# Designing a minibinder for a hemerythrin-like protein

The target is a hemerythrin-like domain-containing protein from Rhodocyclaceae. Its site is a mostly helical surface, met by two helices of a 64-residue binder.

Target sequence: MHDYGIIRFGPQYHVGIAQVDQEHQQLFDIVGRIQHSLEQGGDDAQAEARRAVSELLEYTRTHFASEESLMAAAGYPELATHQDLHQELLHQVSDMEIRVEVGEPSASLDLSRFLANWLINHIQAADRRFGAFCEGRQQG

Starting binder: MKFTDKDREILEGLRAIVQEMGILAVRRYLNDGESAEQFQRDAKEVRALREVLDELAEAMEAAQ

Folding the sequences together gives this model.
Amino acid sequence: MHDYGIIRFGPQYHVGIAQVDQEHQQLFDIVGRIQHSLEQGGDDAQAEARRAVSELLEYTRTHFASEESLMAAAGYPELATHQDLHQELLHQVSDMEIRVEVGEPSASLDLSRFLANWLINHIQAADRRFGAFCEGRQQG
Amino acid sequence: MKFTDKDREILEGLRAIVQEMGILAVRRYLNDGESAEQFQRDAKEVRALREVLDELAEAMEAAQ
């Protein structure tokens, strides 16, 4: 496995909620497509990467809404704090999104790396707490 | 009101500071054991500062 600065998503990052784990997998599949497109090069590599970054950001917003909806349905007491984490990420990437849109050469790779690293930390530190909350309710 | 290139540089510097405040607030909560309540206060403060800077940026664009 080659490490191109993007964390390889795998079962060690699963939080135990099938829908959430599937959505996380999809996010990292899109990240992988951005990296692959840029590694292949060619005349269309930057345009393809920019399209995939747009897809990544759209799916990230959809995933956050989906996750928050699951948390609300489960009565997760930390929902509001989790929403604040999601909003802070979206604000943090807004300037990077502009750089991608104007075509800066490294911008698509930089944004995809930033988002992937942020998501892994968020999953391990915050999403796992939601997974544990849901597991505790099933067992209790 | 007119805005200079220096005013735009100052705005961009302030945006960078507020961005770092947000990054650090998340890090303190997720990795350094800070409470959820403190993070919520920090996030609210960062959001409010961003809104002020966004309004100022809009005023600068309207005045060019």

Every structure and binding outcome here is a computational prediction, not a measurement. Residues named below belong to the binder if numbered up to 64, and otherwise to the target. Binder positions through 31 lie in its first helix, and those from 36 in its second. Each design is compared with the parent, the best design so far.

## Around target T81 and Q92

Problem: I23 rests against Q92, N31 hydrogen-bonds to N121, V46 grazes E88, and R50 forms a salt bridge with E88 and touches H91. Where does I23A+N31H+V46E+R50I stand in predicted binding?

Solution: Far behind the parent, which stays. No reliable bound structure emerges. Removing the salt bridge while adding an acid near E88 may cause repulsion.

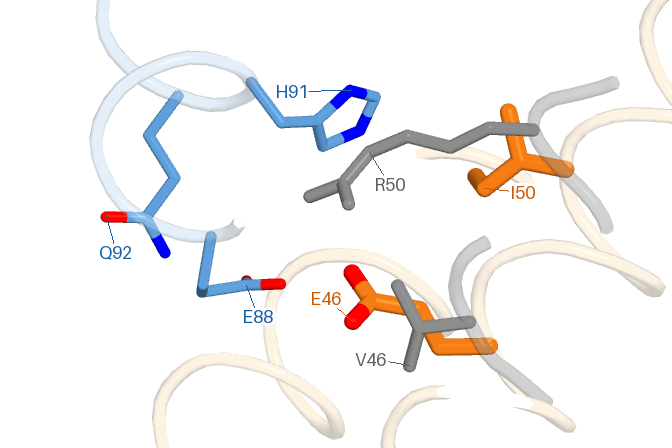
R50I and V46E near target E88, H91 and Q92, with old side chains gray, new ones orange and target residues blue. In every panel, a dashed line is a polar contact in that particular model; the description keeps to bonds found in a majority of the models.

Problem: N31 bonds to N121, and A36 sits against T81. What does N31R+A36V do to the complex?

Solution: It is predicted to weaken it greatly, leaving the binder's placement uncertain. Branched valine may crowd T81, though arginine could also be responsible.

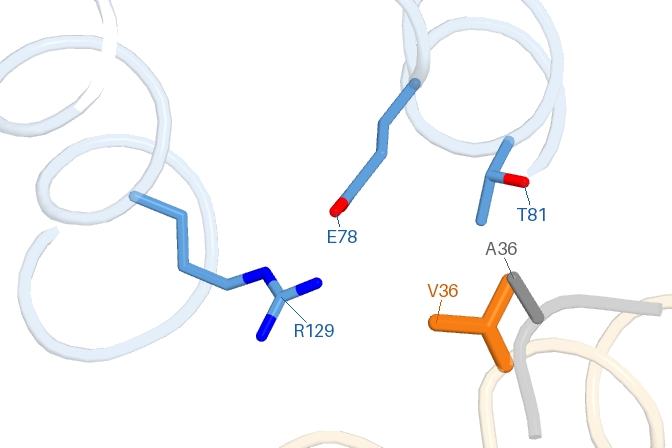
A36V near target E78, T81 and R129.

Problem: I23 touches Q92, V26 meets L85 and E88, R47 skims D84, and R50 pairs with E88. How would I23L+V26Q+R47K+R50M fare?

Solution: Likely far worse than the parent, with no dependable docking. Polar glutamine may suit L85 poorly, and methionine cannot form a salt bridge.

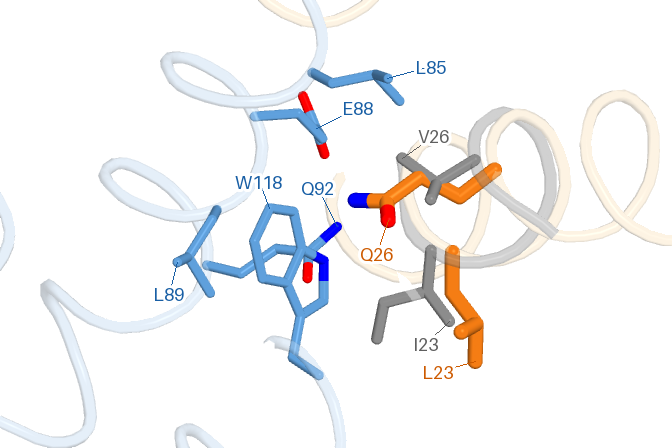
V26Q and I23L, overlaid on the parent's pose, near target L85, E88 and Q92.

Problem: A36 contacts T81, and R47 brushes D84. True or false: A36L+R47P would cost binding.

Solution: True; a large loss is predicted, without a settled pose. Proline probably disrupts the second helix, and leucine may not fit.

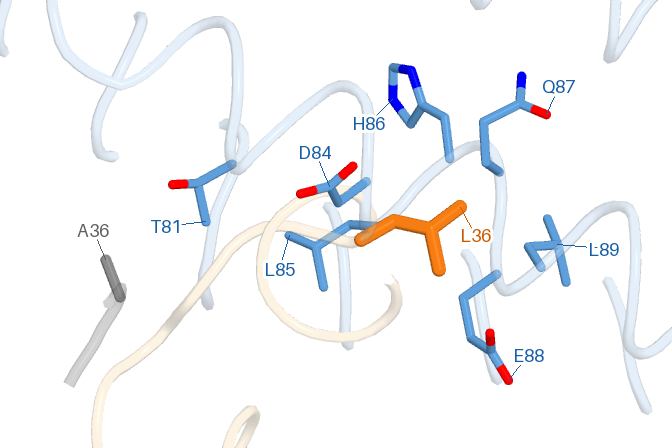
A36L, overlaid on the parent's pose, near target T81, D84 and L85.

Problem: Q19 lies against Q92 and hydrogen-bonds to its backbone, while R47 skims D84. Is Q19E+R47N worth synthesizing for tighter binding?

Solution: No, it is predicted to bind far worse, in no clear orientation. Both changes make the binder more negative, perhaps unwelcome beside the target's acids.

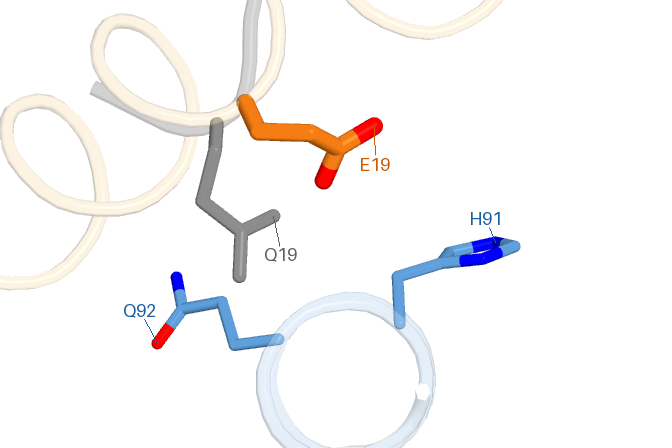
Q19E near target H91 and Q92.

Problem: G22 grazes E88 and Q92, I23 meets Q92, V26 touches L85 and E88, and R50 pairs with E88. Where does G22R+I23H+V26H+R50E stand?

Solution: Far behind the parent in the prediction, which cannot place it reliably. Larger side chains may crowd the first helix's contact face, and E50 could repel E88.

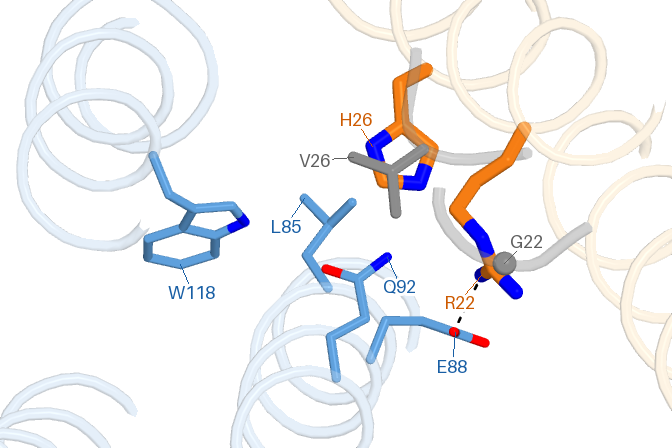
V26H and G22R near target L85, E88 and Q92.

Problem: A36 touches T81, and F39 covers T81, D84 and L85. What does A36E+F39L do to the complex?

Solution: It is expected to weaken it sharply, and no convincing pose appears. Leucine offers less surface than the ring, while glutamate adds bulk and charge near an acidic patch.

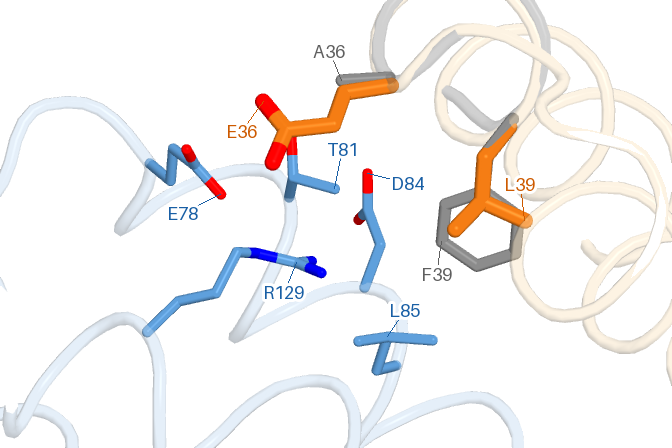
F39L and A36E, overlaid on the parent's pose, near target T81, D84 and L85.

## Around target L85 and E88

Problem: Q19 bonds to Q92, G22 skims E88 and Q92, F39 covers T81, D84 and L85, and Q40 hydrogen-bonds to T81. How would Q19Y+G22S+F39Y+Q40N fare?

Solution: Likely worse than the parent. Y19 touches Q92 and D95 but lacks the backbone bond, S22 hydrogen-bonds to E88 and Q92, and Y39 and N40 preserve the old contacts. Elsewhere, Y29 gains a bond to E78 and L30 reaches A126, while the V26–E88 contact and N31–N121 bond disappear. The new polar contacts may not repay the cost of shedding water, but the cause is unclear.

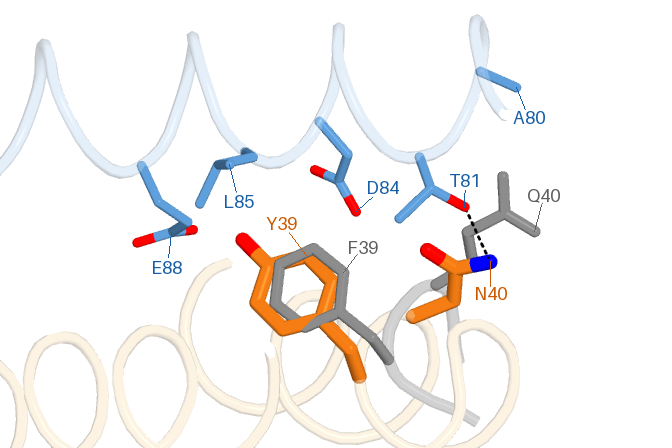
F39Y and Q40N near target T81, D84 and L85.

Problem: A36 meets T81, and R50 engages E88 and H91. True or false: A36N+R50Q would cost binding.

Solution: True; the predicted loss is large and the docking unresolved. Glutamine cannot replace arginine's charge, and asparagine is less favorable in helices than alanine.

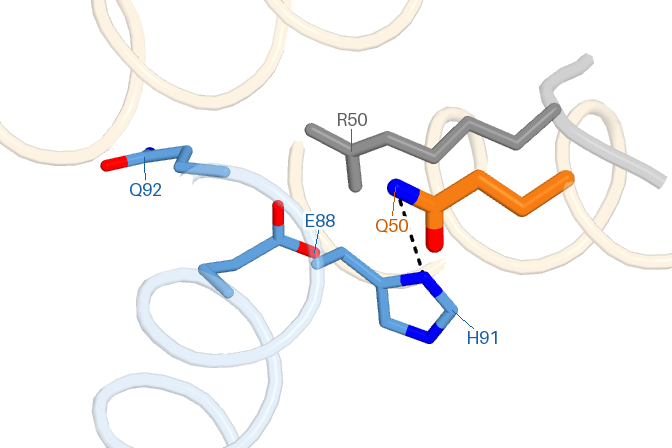
R50Q near target E88, H91 and Q92.

Problem: V26 touches L85 and E88, and L30 touches L85 and A125. Is V26I+L30I worth synthesizing?

Solution: No, it probably binds far worse, and no trustworthy complex is found. Both positions remain hydrophobic, which suggests that shape matters around L85.

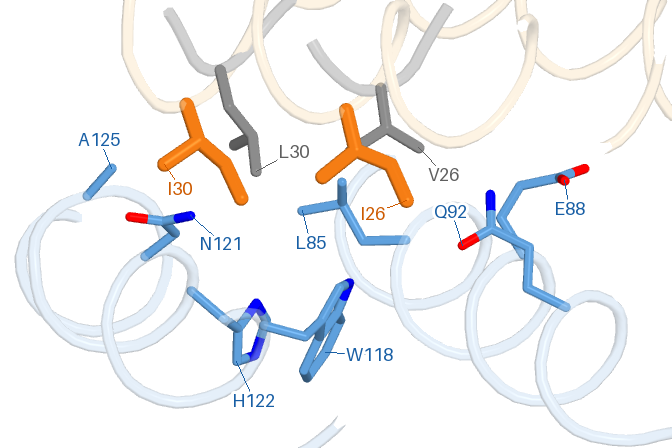
L30I and V26I near target L85, E88 and A125.

Problem: Y29 lies against T81 and L85 and hydrogen-bonds to R129. L30 and F39 also meet L85, and R47 skims D84. Where does Y29E+L30Y+F39M+R47A stand?

Solution: Far behind the parent in modelled binding, with no stable placement. Losing both original rings may undo the packing around L85.

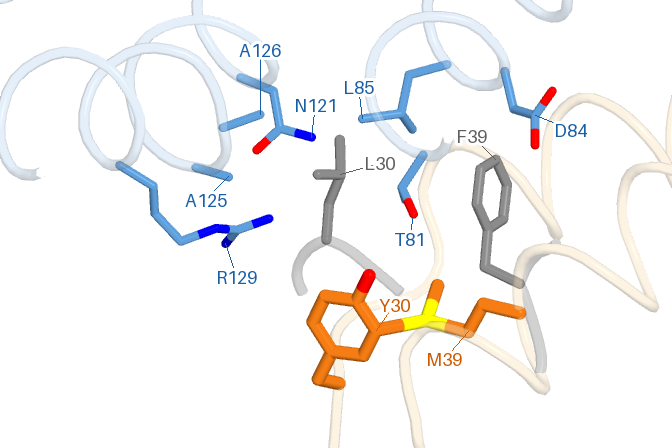
L30Y and F39M, overlaid on the parent's pose, near target D84, L85 and A125.

Problem: I23 touches Q92, N31 bonds to N121, and A36 and A43 meet T81 and D84, respectively. What does I23L+N31H+A36Y+A43H do to the complex?

Solution: It is predicted to weaken it severely, leaving the pose in doubt. Rings replacing alanines could push the second helix away.

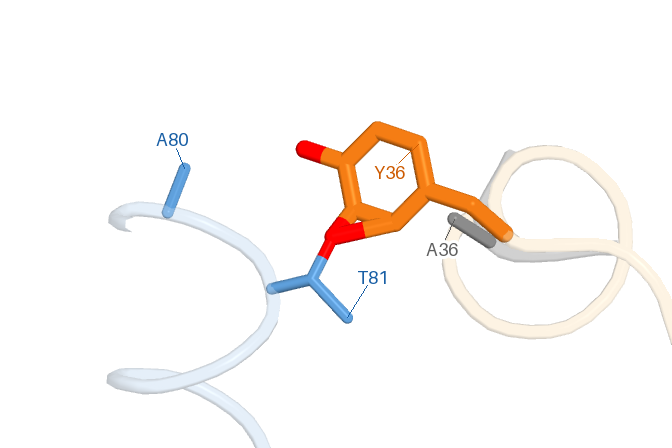
A36Y near target A80 and T81.

Problem: Q19 bonds to Q92, L30 meets L85 and A125, R47 brushes D84, and R50 pairs with E88. How would Q19V+L30I+R47N+R50Y fare?

Solution: Likely much worse than the parent, with no credible docking. Removing both arginines may sacrifice attraction to D84 and E88.

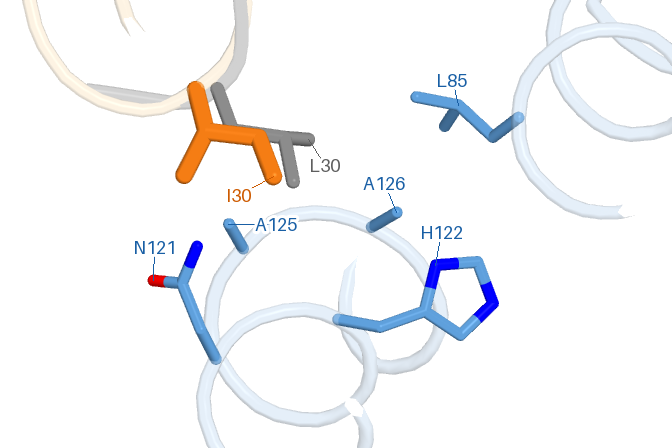
L30I, overlaid on the parent's pose, near target L85, H122 and A125.

## Along the binder's first helix

Problem: V26 and L30 share L85 and also touch E88 and A125, respectively. True or false: V26I+L30R would cost binding.

Solution: True; a heavy loss is computed, with no secure pose. V26I has now fared badly with different partners, hinting at limited room, though neither design isolates it.

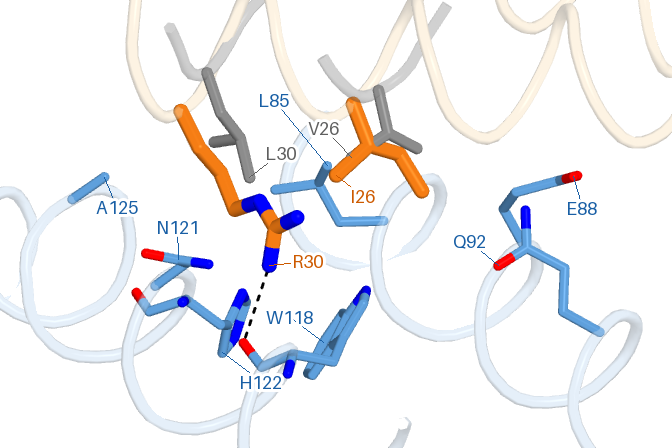
L30R and V26I near target L85, H122 and A125.

Problem: I23 meets Q92, V26 and F39 flank L85, and R47 skims D84. Is I23Q+V26T+F39G+R47L worth synthesizing?

Solution: No, it probably binds much worse, and its position is undetermined. Glycine removes the ring and loosens the helix, while glutamine and threonine reduce hydrophobic surface.

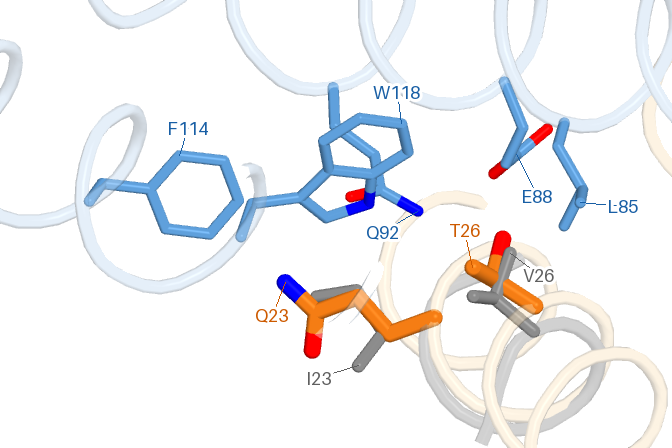
V26T and I23Q, overlaid on the parent's pose, near target L85, E88 and Q92.

Problem: Y29 contacts T81, L85 and R129, and A43 touches D84. Where does Y29R+A43G stand?

Solution: Far behind the parent by prediction, without a reliable complex. Arginine may repel R129, and glycine may destabilize the second helix.

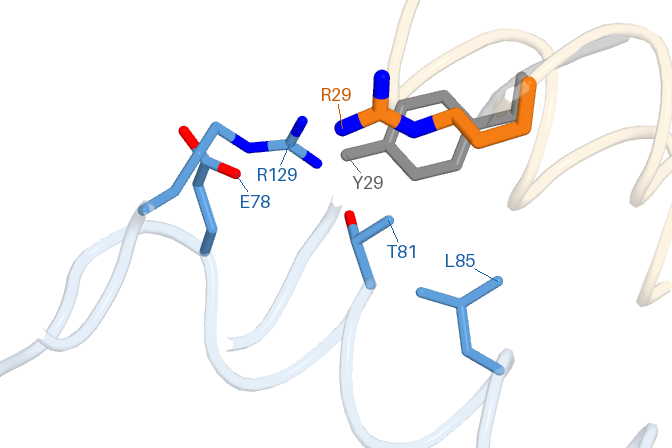
Y29R, overlaid on the parent's pose, near target T81, L85 and R129.

Problem: Q19 bonds to Q92 and Y29 to R129, while Y29, L30 and F39 surround L85. What does Q19S+Y29M+L30V+F39H do to the complex?

Solution: It is expected to weaken it greatly, and no definite pose results. Smaller side chains may leave gaps, and methionine lacks tyrosine's hydrogen-bonding hydroxyl.

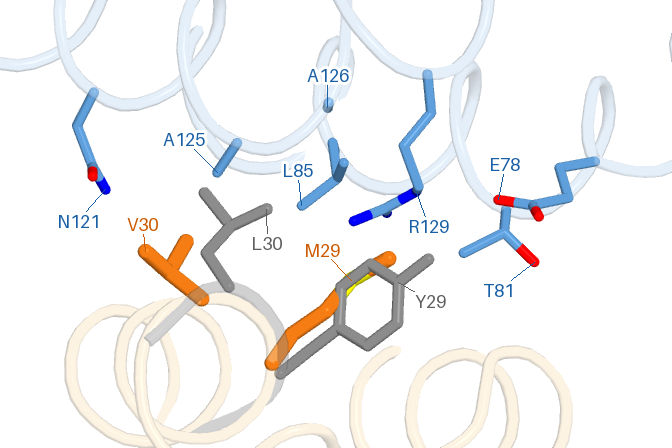
Y29M and L30V, overlaid on the parent's pose, near target L85, A125 and R129.

Problem: Q19 touches Q92 and bonds to its backbone, and L30 meets L85 and A125. How would Q19F+L30E fare?

Solution: Likely better than the parent, so both substitutions carry forward. F19 gives up the backbone bond but spreads across Q92, D95, M96 and F114. E30 still contacts L85 and A125, and adds packing and a hydrogen bond with H122. Q40 now also rests against T81, while the F39–T81 contact and N31–N121 bond are lost. The ring plausibly buries hydrophobic surface as glutamate finds a polar partner, but their contributions cannot be separated.

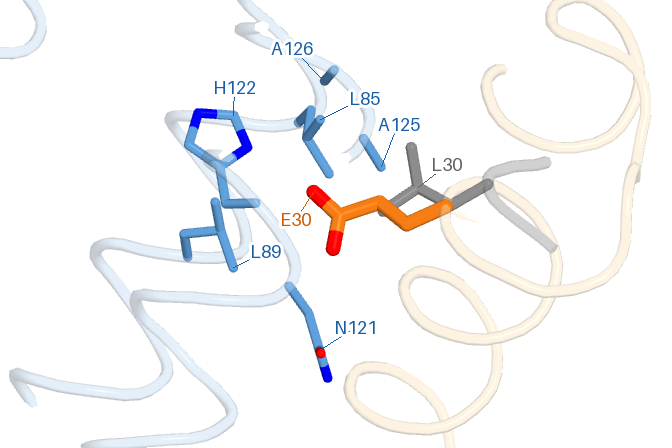
L30E near target L85, H122 and A125.

Problem: In the new parent, E12 and G13 have no steady contacts, I23 touches Q92 and F114, and N31 only brushes N121. True or false: E12K+G13A+I23V+N31M would cost binding.

Solution: False; it gains predicted binding, and all four substitutions are kept. K12 forms a salt bridge with E104 in a target loop, V23 retains isoleucine's partners, and M31 lies against N121. A13 still has no steady contact but may stiffen the helix. Any of these could contribute.

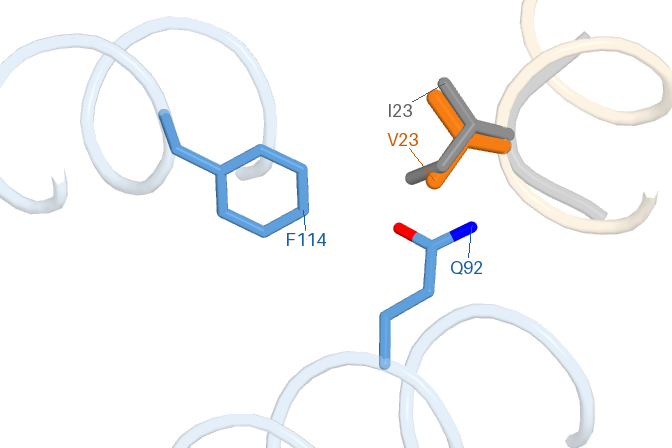
I23V near target Q92 and F114.

## What the target wants

The best design carries E12K+G13A+Q19F+I23V+L30E+N31M. It is predicted to bind far better than the start, with a confidently modelled interface.

Final binder: MKFTDKDREILKALRAIVFEMGVLAVRRYEMDGESAEQFQRDAKEVRALREVLDELAEAMEAAQ

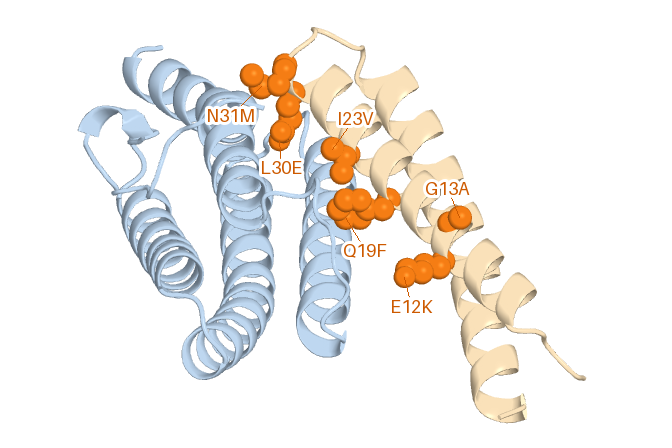
The final complex, with the target pale blue, the binder pale orange and side chains that differ from the start as orange spheres.

The predictions favor packing around target L85 by binder V26, Y29 and F39, with Y29 also bonding to R129. They favor phenylalanine at 19, spanning Q92, D95, M96, R99 and F114, beside a compact hydrophobic residue at 23. Glutamate at 30 suits H122, methionine at 31 suits N121, and Q40 supplies a hydrogen bond to T81.

Positive side chains complement the target's acids in the final model: K12 pairs with E104, R47 with D84, and R50 with E88 while also bonding to H91.

The predictions discourage enlarging A36, replacing V26, Y29, F39 or either interface arginine, and putting proline or glycine into the second helix. Because substitutions always come in groups, these preferences remain inferences for any single position.